Designing a minibinder for prefoldin subunit beta

The target is prefoldin subunit beta from Candidatus Aenigmatarchaeota archaeon.

Target sequence: MSELENLIGHLQMQNQQLQSLMMQKQTLMMQSKEIEKALEHVELATDDIYRSVGPILIKTSASDVKSQLEEEKEELDIKIKTLESQEKRLKDKLKENQEKIQNMMPAGQGG

Starting binder: SREERERILRRLAARREELRRELEAGEVSPERRGFLYTELVLVRARRALAQPGRDLAAARRYAERLREMIRRGEASPEQKEEARALFEEIARS

This is the structural model for those sequences.
Amino acid sequence: MSELENLIGHLQMQNQQLQSLMMQKQTLMMQSKEIEKALEHVELATDDIYRSVGPILIKTSASDVKSQLEEEKEELDIKIKTLESQEKRLKDKLKENQEKIQNMMPAGQGG
Amino acid sequence: SREERERILRRLAARREELRRELEAGEVSPERRGFLYTELVLVRARRALAQPGRDLAAARRYAERLREMIRRGEASPEQKEEARALFEEIARS
């Protein structure tokens, strides 16, 4: 199998991988945005949630929900950034392979 | 004690940022990724116990995640020992 055929195959594979990464990232970004909206509502509606227990006021539930949402958002944001790093490297590899293919056809007018 | 708590929280925050940066770079092996996520969960659990008001509900959730990570073989021997100490602290609470 020729080196050119191998590079063309790699290019097609990398484009499919790139599309898959972009779709995954878009899904995670949508989920992260939904969590961000939920955090805004928790903070606006429940800056301080107090329940009376006799003469004592106890801060409750809003803090627990906020903690869970912050944890979920952090994990999503890490995954999003990971995918962005992988996307950038894959785009760089795509550029390198395109240049290699062009260098294999400079006299033939690749187009 | 308040000053000591604040030092612990600052150290945990700095460690969390360090872990995040390595994870976000996207070039870690699956084994290293498992280690980093296990460490991140340990940091979150310690933060939950160190903050004012001690968030035991969060600490228990993180303990369950750590037990799963240990069962999957994602934790180093040192992380397993740290997790066991954490489980004992939570059980005493």

All structures and binding outcomes here are computed predictions, not measurements.

The binder's L40, in helix 2, only grazes the target's I78. With the L40A variant, is the binder predicted to become less sticky?

Result: Yes, it is predicted to be much less sticky. No reliable binding pose emerges. So faint a contact hardly explains this, though leucine's bulk may support the neighbouring side chains.

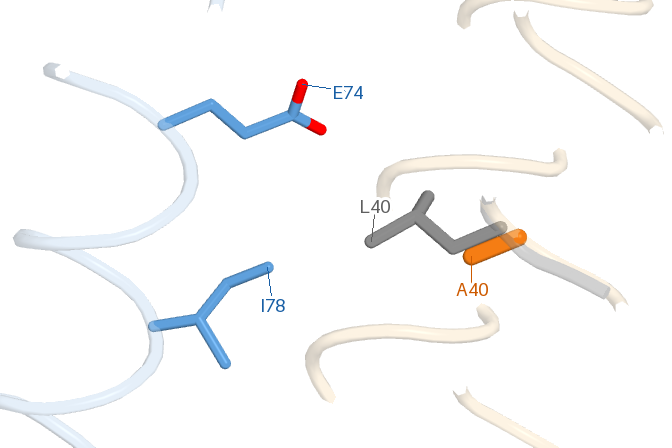
L40A overlaid on the earlier pose near target E74 and I78, with the old side chain gray, the new one orange and target residues blue. In every panel, a dashed line is a polar contact in that particular model; the discussion ignores those that don't recur across predictions.

The binder's loop residue D55 lies close to another negative charge, the target's D64. What is the likely effect of D55E?

Result: A gain in binding is predicted, making this the current lead. E55 has no lasting target contact, so its longer side chain probably lets the like charges separate.

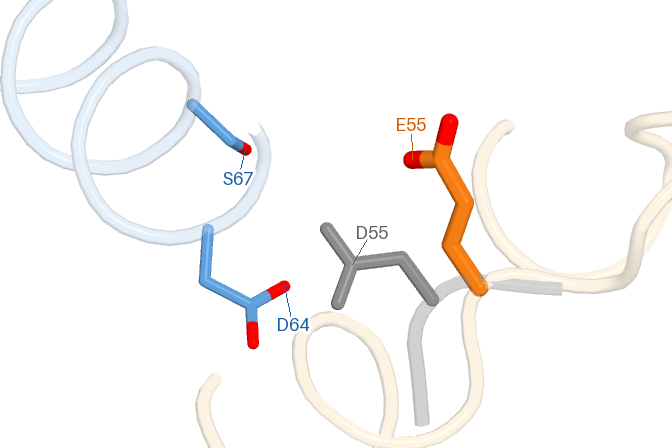
D55E with target D64 and S67.

In binder helix 1, A25 hydrogen-bonds through the backbone to the target's R89. In helix 2, Y37 brushes the target's E75, I78 and K79. Would A25S with Y37W be a gain or a loss?

Result: A large predicted gain, and both edits carry forward. S25 only skims the target's S85 and R89, while W37 packs against all three residues that tyrosine brushed. The broader ring plausibly covers more nonpolar surface, although neither edit is tested alone.

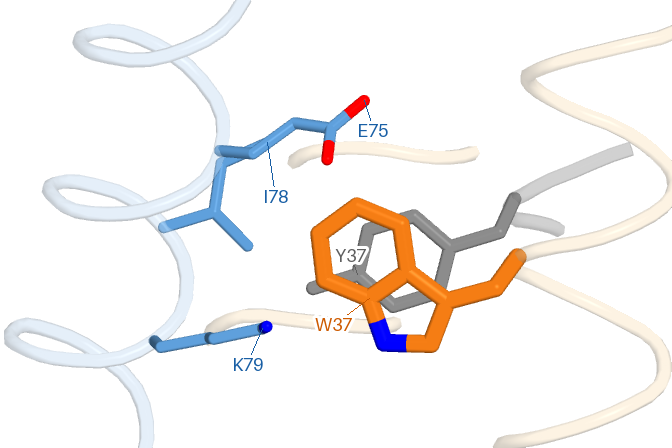
Y37W with target E75, I78 and K79.

The binder's R16, in helix 1, forms a salt bridge with the target's E74. Its Y62, in helix 3, hydrogen-bonds to and rests against the target's E71. Would the variant with R16Q and Y62A be expected to bind less well than the current lead?

Result: Yes, far weaker binding is predicted, with no dependable pose. Two links to acidic residues go at once, so this variant cannot show which matters.

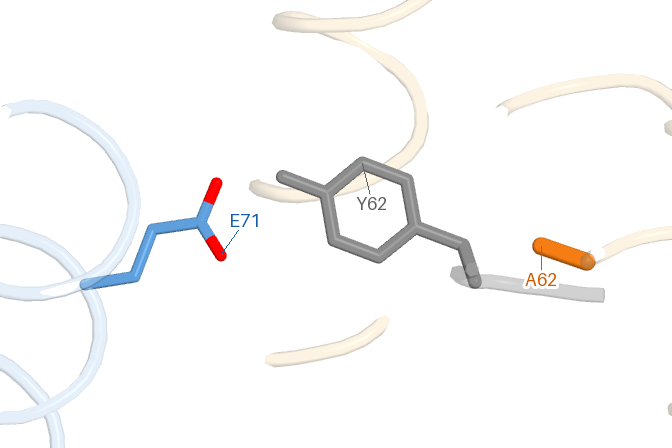
Y62A overlaid on the earlier pose, with target E71.

The binder's loop residue E27 pairs with the target's R89. Its R44, in helix 2, packs against the target's E71 and E75 and forms salt bridges with E74 and E75. Is predicted binding enhanced by E27G with R44A?

Result: No, it is greatly diminished, and the binder finds no convincing placement. Both edits remove a charge that complements the target, and either could be responsible.

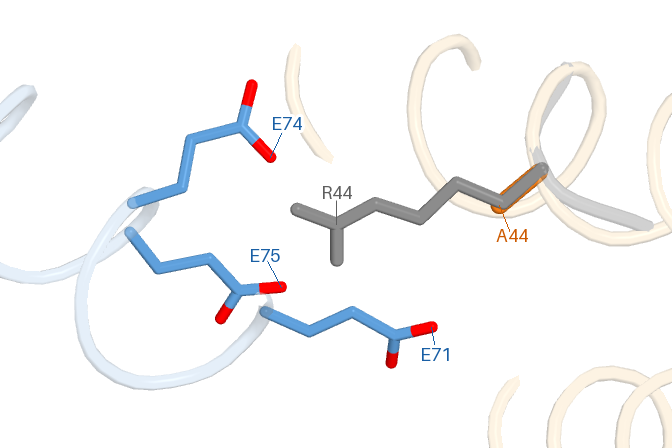
R44A overlaid on the earlier pose, with target E71, E74 and E75.

The binder's K80, in helix 4, has no regular contact with the target. Assume K80Q is introduced. Is binding predicted to drop?

Result: No, it is predicted to stay level, and the current lead stands. Q80 is also clear of the target, so this charge seems to matter little.

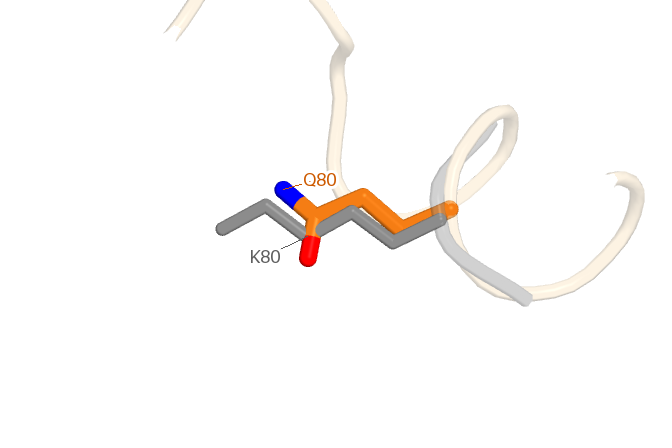
Close-up of K80Q.

The binder's R20, in helix 1, lies against the target's I78. With R20Y, is the binder predicted to become less sticky?

Result: Yes, it is predicted to be less sticky. Y20 still packs on I78 and even adds a hydrogen bond to the target's E74, so the contacts do not explain the loss. Arginine's flexibility or positive charge may suit this acidic neighbourhood better.

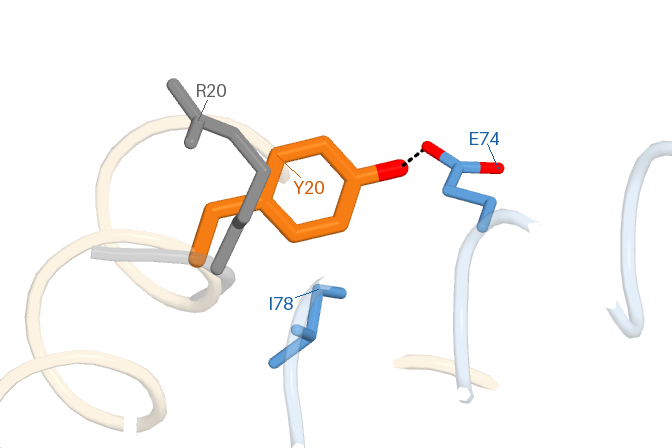
R20Y with target E74 and I78.

The binder's R11 (helix 1), V28 (loop) and E82 (helix 4) make no steady target contacts, while R16 bridges to the target's E74. What is the likely effect of R11E, R16Q, V28A and E82Q together?

Result: A gain in binding is predicted, and all four enter the current lead. Q16 barely reaches E74, the other three stay off the target, and the binder's R44 stops packing on the target's E71. None of this accounts for the gain, but the R16 salt bridge appears dispensable.

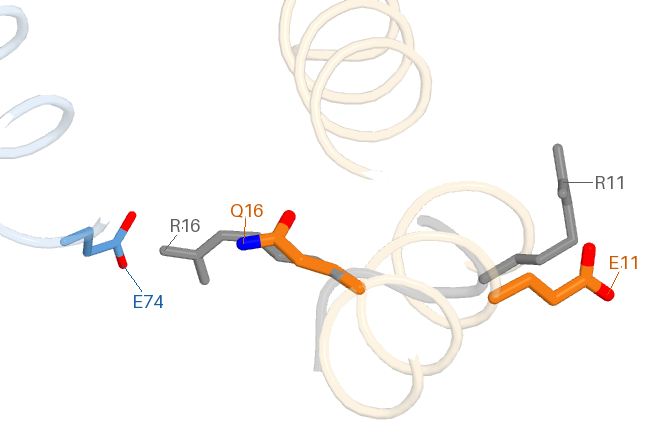
R16Q and R11E with target E74.

The binder's Y62 still packs against and hydrogen-bonds to the target's E71. Would Y62A alone be a gain or a loss?

Result: A large predicted loss, with no trustworthy pose. Alanine offers neither ring nor hydroxyl, which suggests that tyrosine anchors helix 3 on E71. This edit could also account for the earlier loss alongside R16Q.

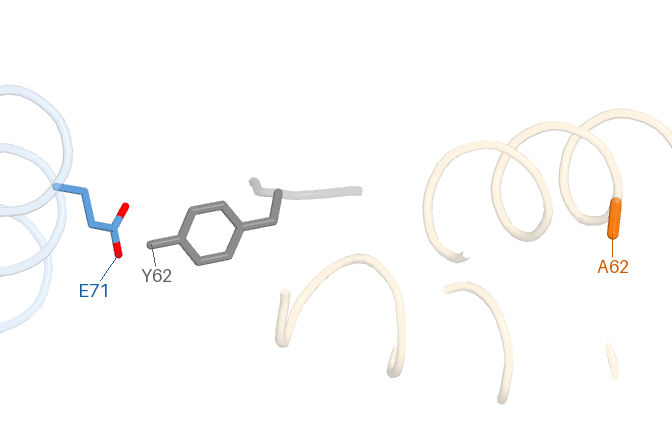
Y62A overlaid on the preceding pose, with target E71.

In the current lead, R44 forms a salt bridge with the target's E74. Would the R44I variant be expected to bind less well?

Result: Yes, much weaker binding is expected, and no clear pose remains. Isoleucine, like alanine before it, is shorter and uncharged. This position probably needs a long, positive side chain to meet the target's glutamates.

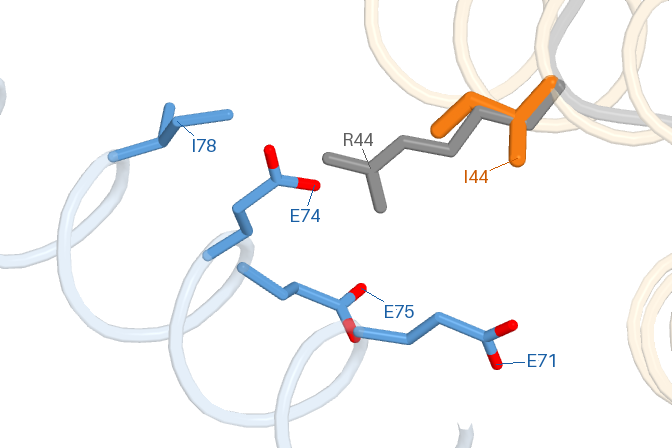
R44I overlaid on the earlier pose, with target E71, E74, E75 and I78.

The binder's W37 packs against the target's E75, I78 and K79, while K80, Q82 and E88 in binder helix 4 stay off the interface. Is predicted binding enhanced by W37L, K80L, Q82E and E88A together?

Result: No, it is sharply diminished. None of the four new residues keeps a hold on the target. Losing the broad tryptophan ring is the likeliest cause, though the helix 4 edits may contribute.

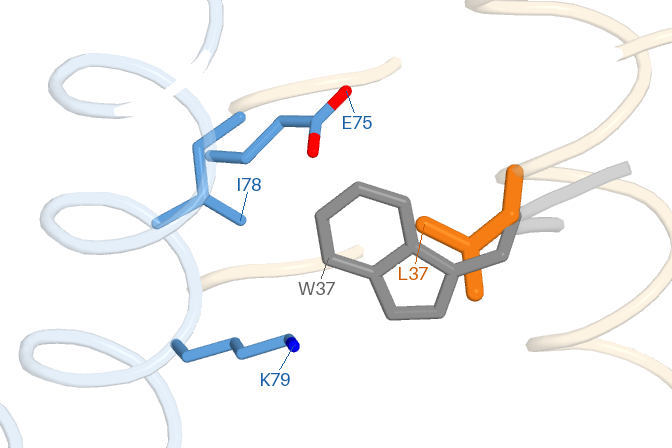
W37L with target E75, I78 and K79.

Neither A14 in binder helix 1 nor R47 in helix 2 consistently touches the target. Assume A14E and R47Q are introduced. Is binding predicted to drop?

Result: No, it is predicted to stay level, and neither edit is kept. The binder becomes more negative, but apparently at positions too remote to matter, since neither new residue engages the target.

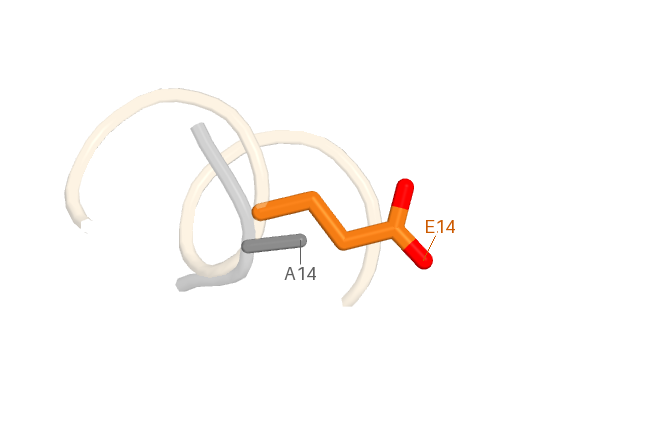
Close-up of A14E.

The binder's R2 sits at the start of helix 1, away from the target. With R2P, is the binder predicted to become less sticky?

Result: No, it is predicted to be about equally sticky, and the current lead stays. P2 makes no contact either. Proline disrupts the middle of a helix but is often tolerated in its first turn.

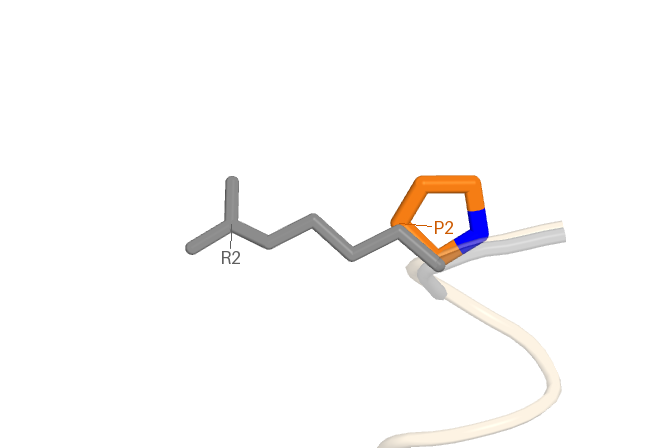
Close-up of R2P.

The binder's R33, in helix 2, lightly touches the target's T82 and Q86, and its loop residue E55 has no steady partner. What is the likely effect of R33Q with E55N?

Result: No real change in binding is predicted, so neither is adopted. Q33 keeps the same light touch and N55 stays free. The binder's R44 gains packing and a salt bridge with the target's E71, a reminder that extra contacts need not improve a prediction.

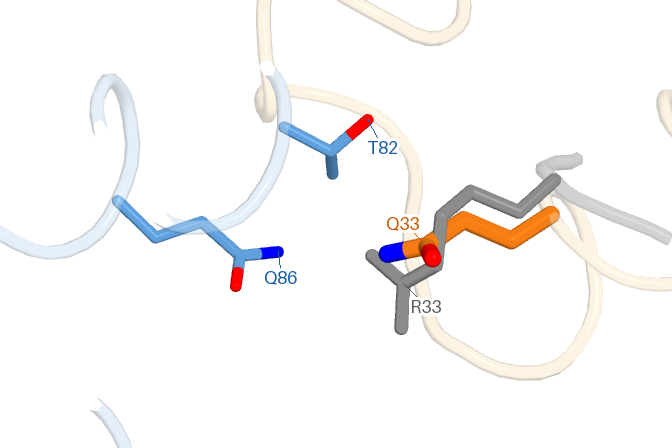
R33Q with target T82 and Q86.

Near the end of binder helix 1, L23 packs on the target's I78 and makes a backbone hydrogen bond to T82. The binder's S25 and loop residue G26 make backbone hydrogen bonds to the target's R89, and R65 in helix 3 pairs with the target's E75. Would L23I, S25D, G26L and R65K together be a gain or a loss?

Result: A large predicted loss, leaving no credible pose. Replacing glycine may distort the turn that meets R89, and isoleucine or lysine may fit less well, but the four effects cannot be separated.

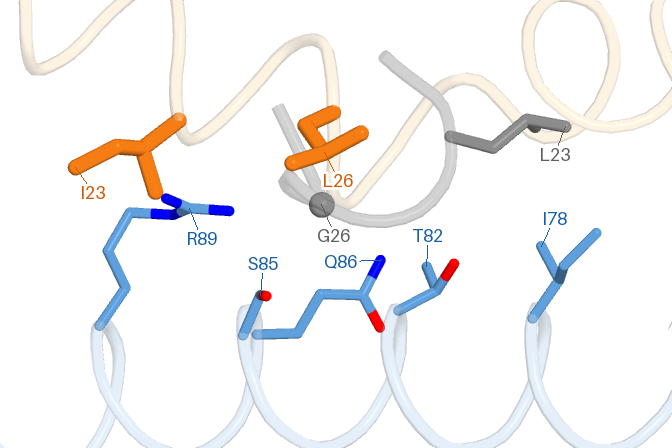
G26L and L23I overlaid on the earlier pose, with target I78, T82, S85, Q86 and R89.

The binder's W37 covers the target's E75, I78 and K79. In binder helix 3, A58 grazes the target's E71, Y62 holds that same glutamate, and R65 bridges to E75. Would the variant with W37D, A58I, Y62Q and R65Y be expected to bind less well?

Result: Yes, weaker binding is predicted, in a different pose. D37 loses touch with the target. I58 packs on the target's P106, Y65 packs on its E3, K100 and M104, and Q62 brushes residues at both ends of its chain. Removing several anchors together probably leaves too little to hold the original site.

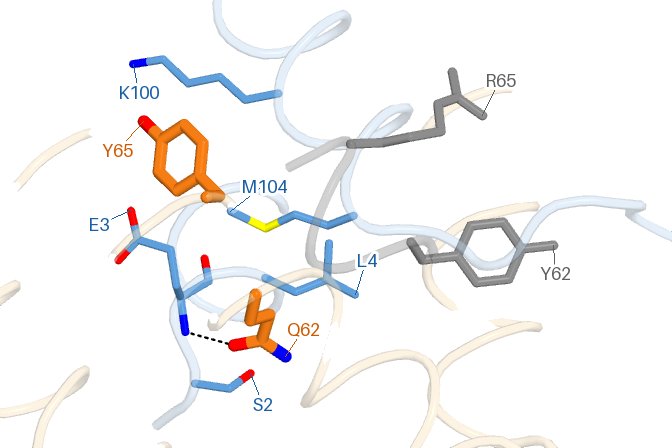
R65Y and Y62Q, with the old binder overlaid on the variant's pose, near target S2, E3, L4, K100 and M104.

The binder's R2 in helix 1 and E55 in the loop both lack steady target contacts. Is predicted binding enhanced by combining R2P and E55N?

Result: No, it is essentially unaltered, and the current lead remains. Neither new residue engages the target. Neutral asparagine again serves as well as glutamate, which fits the idea that D55's drawback was repulsion from the target's D64.

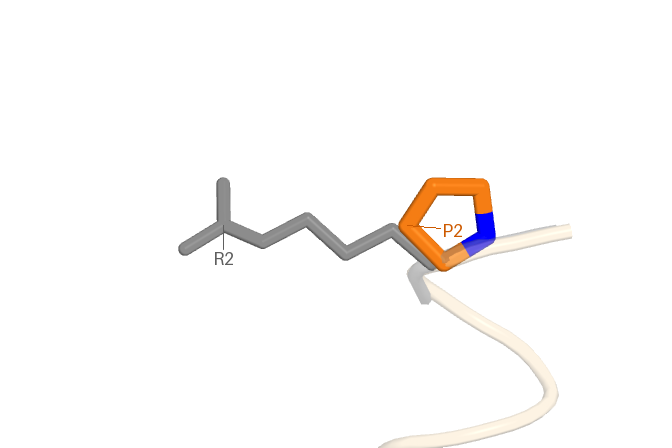
Close-up of R2P.

The binder's F35 lies in helix 2 without a regular target contact. Assume F35Y is introduced. Is binding predicted to drop?

Result: No, it is predicted to stay level, and the edit is not kept. Y35 retains the aromatic ring, and its added hydroxyl finds no partner on the target.

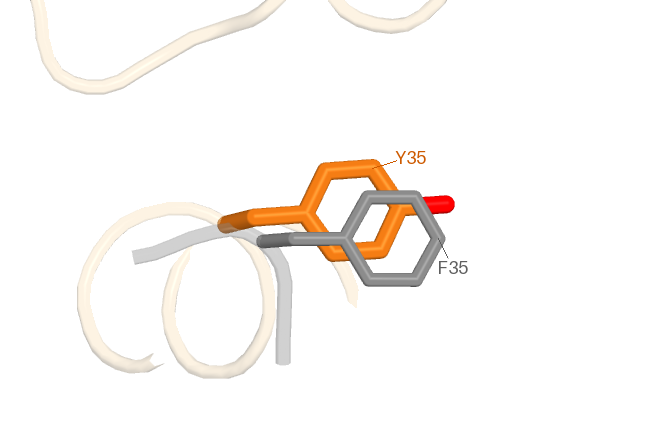
Close-up of F35Y.

The best design overall carries R11E, R16Q, A25S, V28A, Y37W, D55E and E82Q. It is predicted to bind far better than the starting binder, with a confidently modelled interface.

Final binder: SREERERILRELAARQEELRRELESGEASPERRGFLWTELVLVRARRALAQPGRELAAARRYAERLREMIRRGEASPEQKEQARALFEEIARS

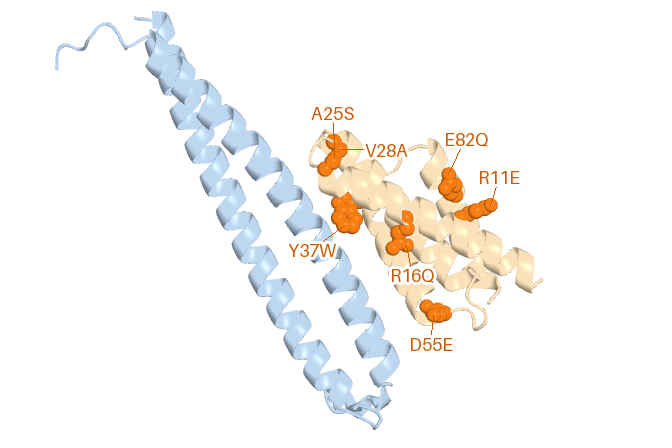
The final complex, with the target pale blue, the binder pale orange and side chains that differ from the start as orange spheres.

The predictions favor a binder that follows one helical face of the target, from S67 to R89. At the acidic end, they favor tyrosine at binder position 62 against the target's E71 and arginine at 44 against E74, both supported by single edits. The binder's R61 and R65 add salt bridges to E71 and E75, though neither is tested alone.

Around the target's I78, the predictions favor a broad aromatic side chain, tryptophan, at binder position 37, arginine over tyrosine at 20, and leucine over alanine at 40. The binder's L23 and E24 complete this packing, and the backbone from 23 to 26 hydrogen-bonds to the target's T82, S85 and R89, so that turn and its glycine seem worth preserving.

The predictions disfavor shrinking these anchors, removing the charge at binder position 44, or placing aspartate at 55 beside the target's D64. Binder positions 2, 14, 33, 35, 47 and 80 accept the edits tried with little predicted effect.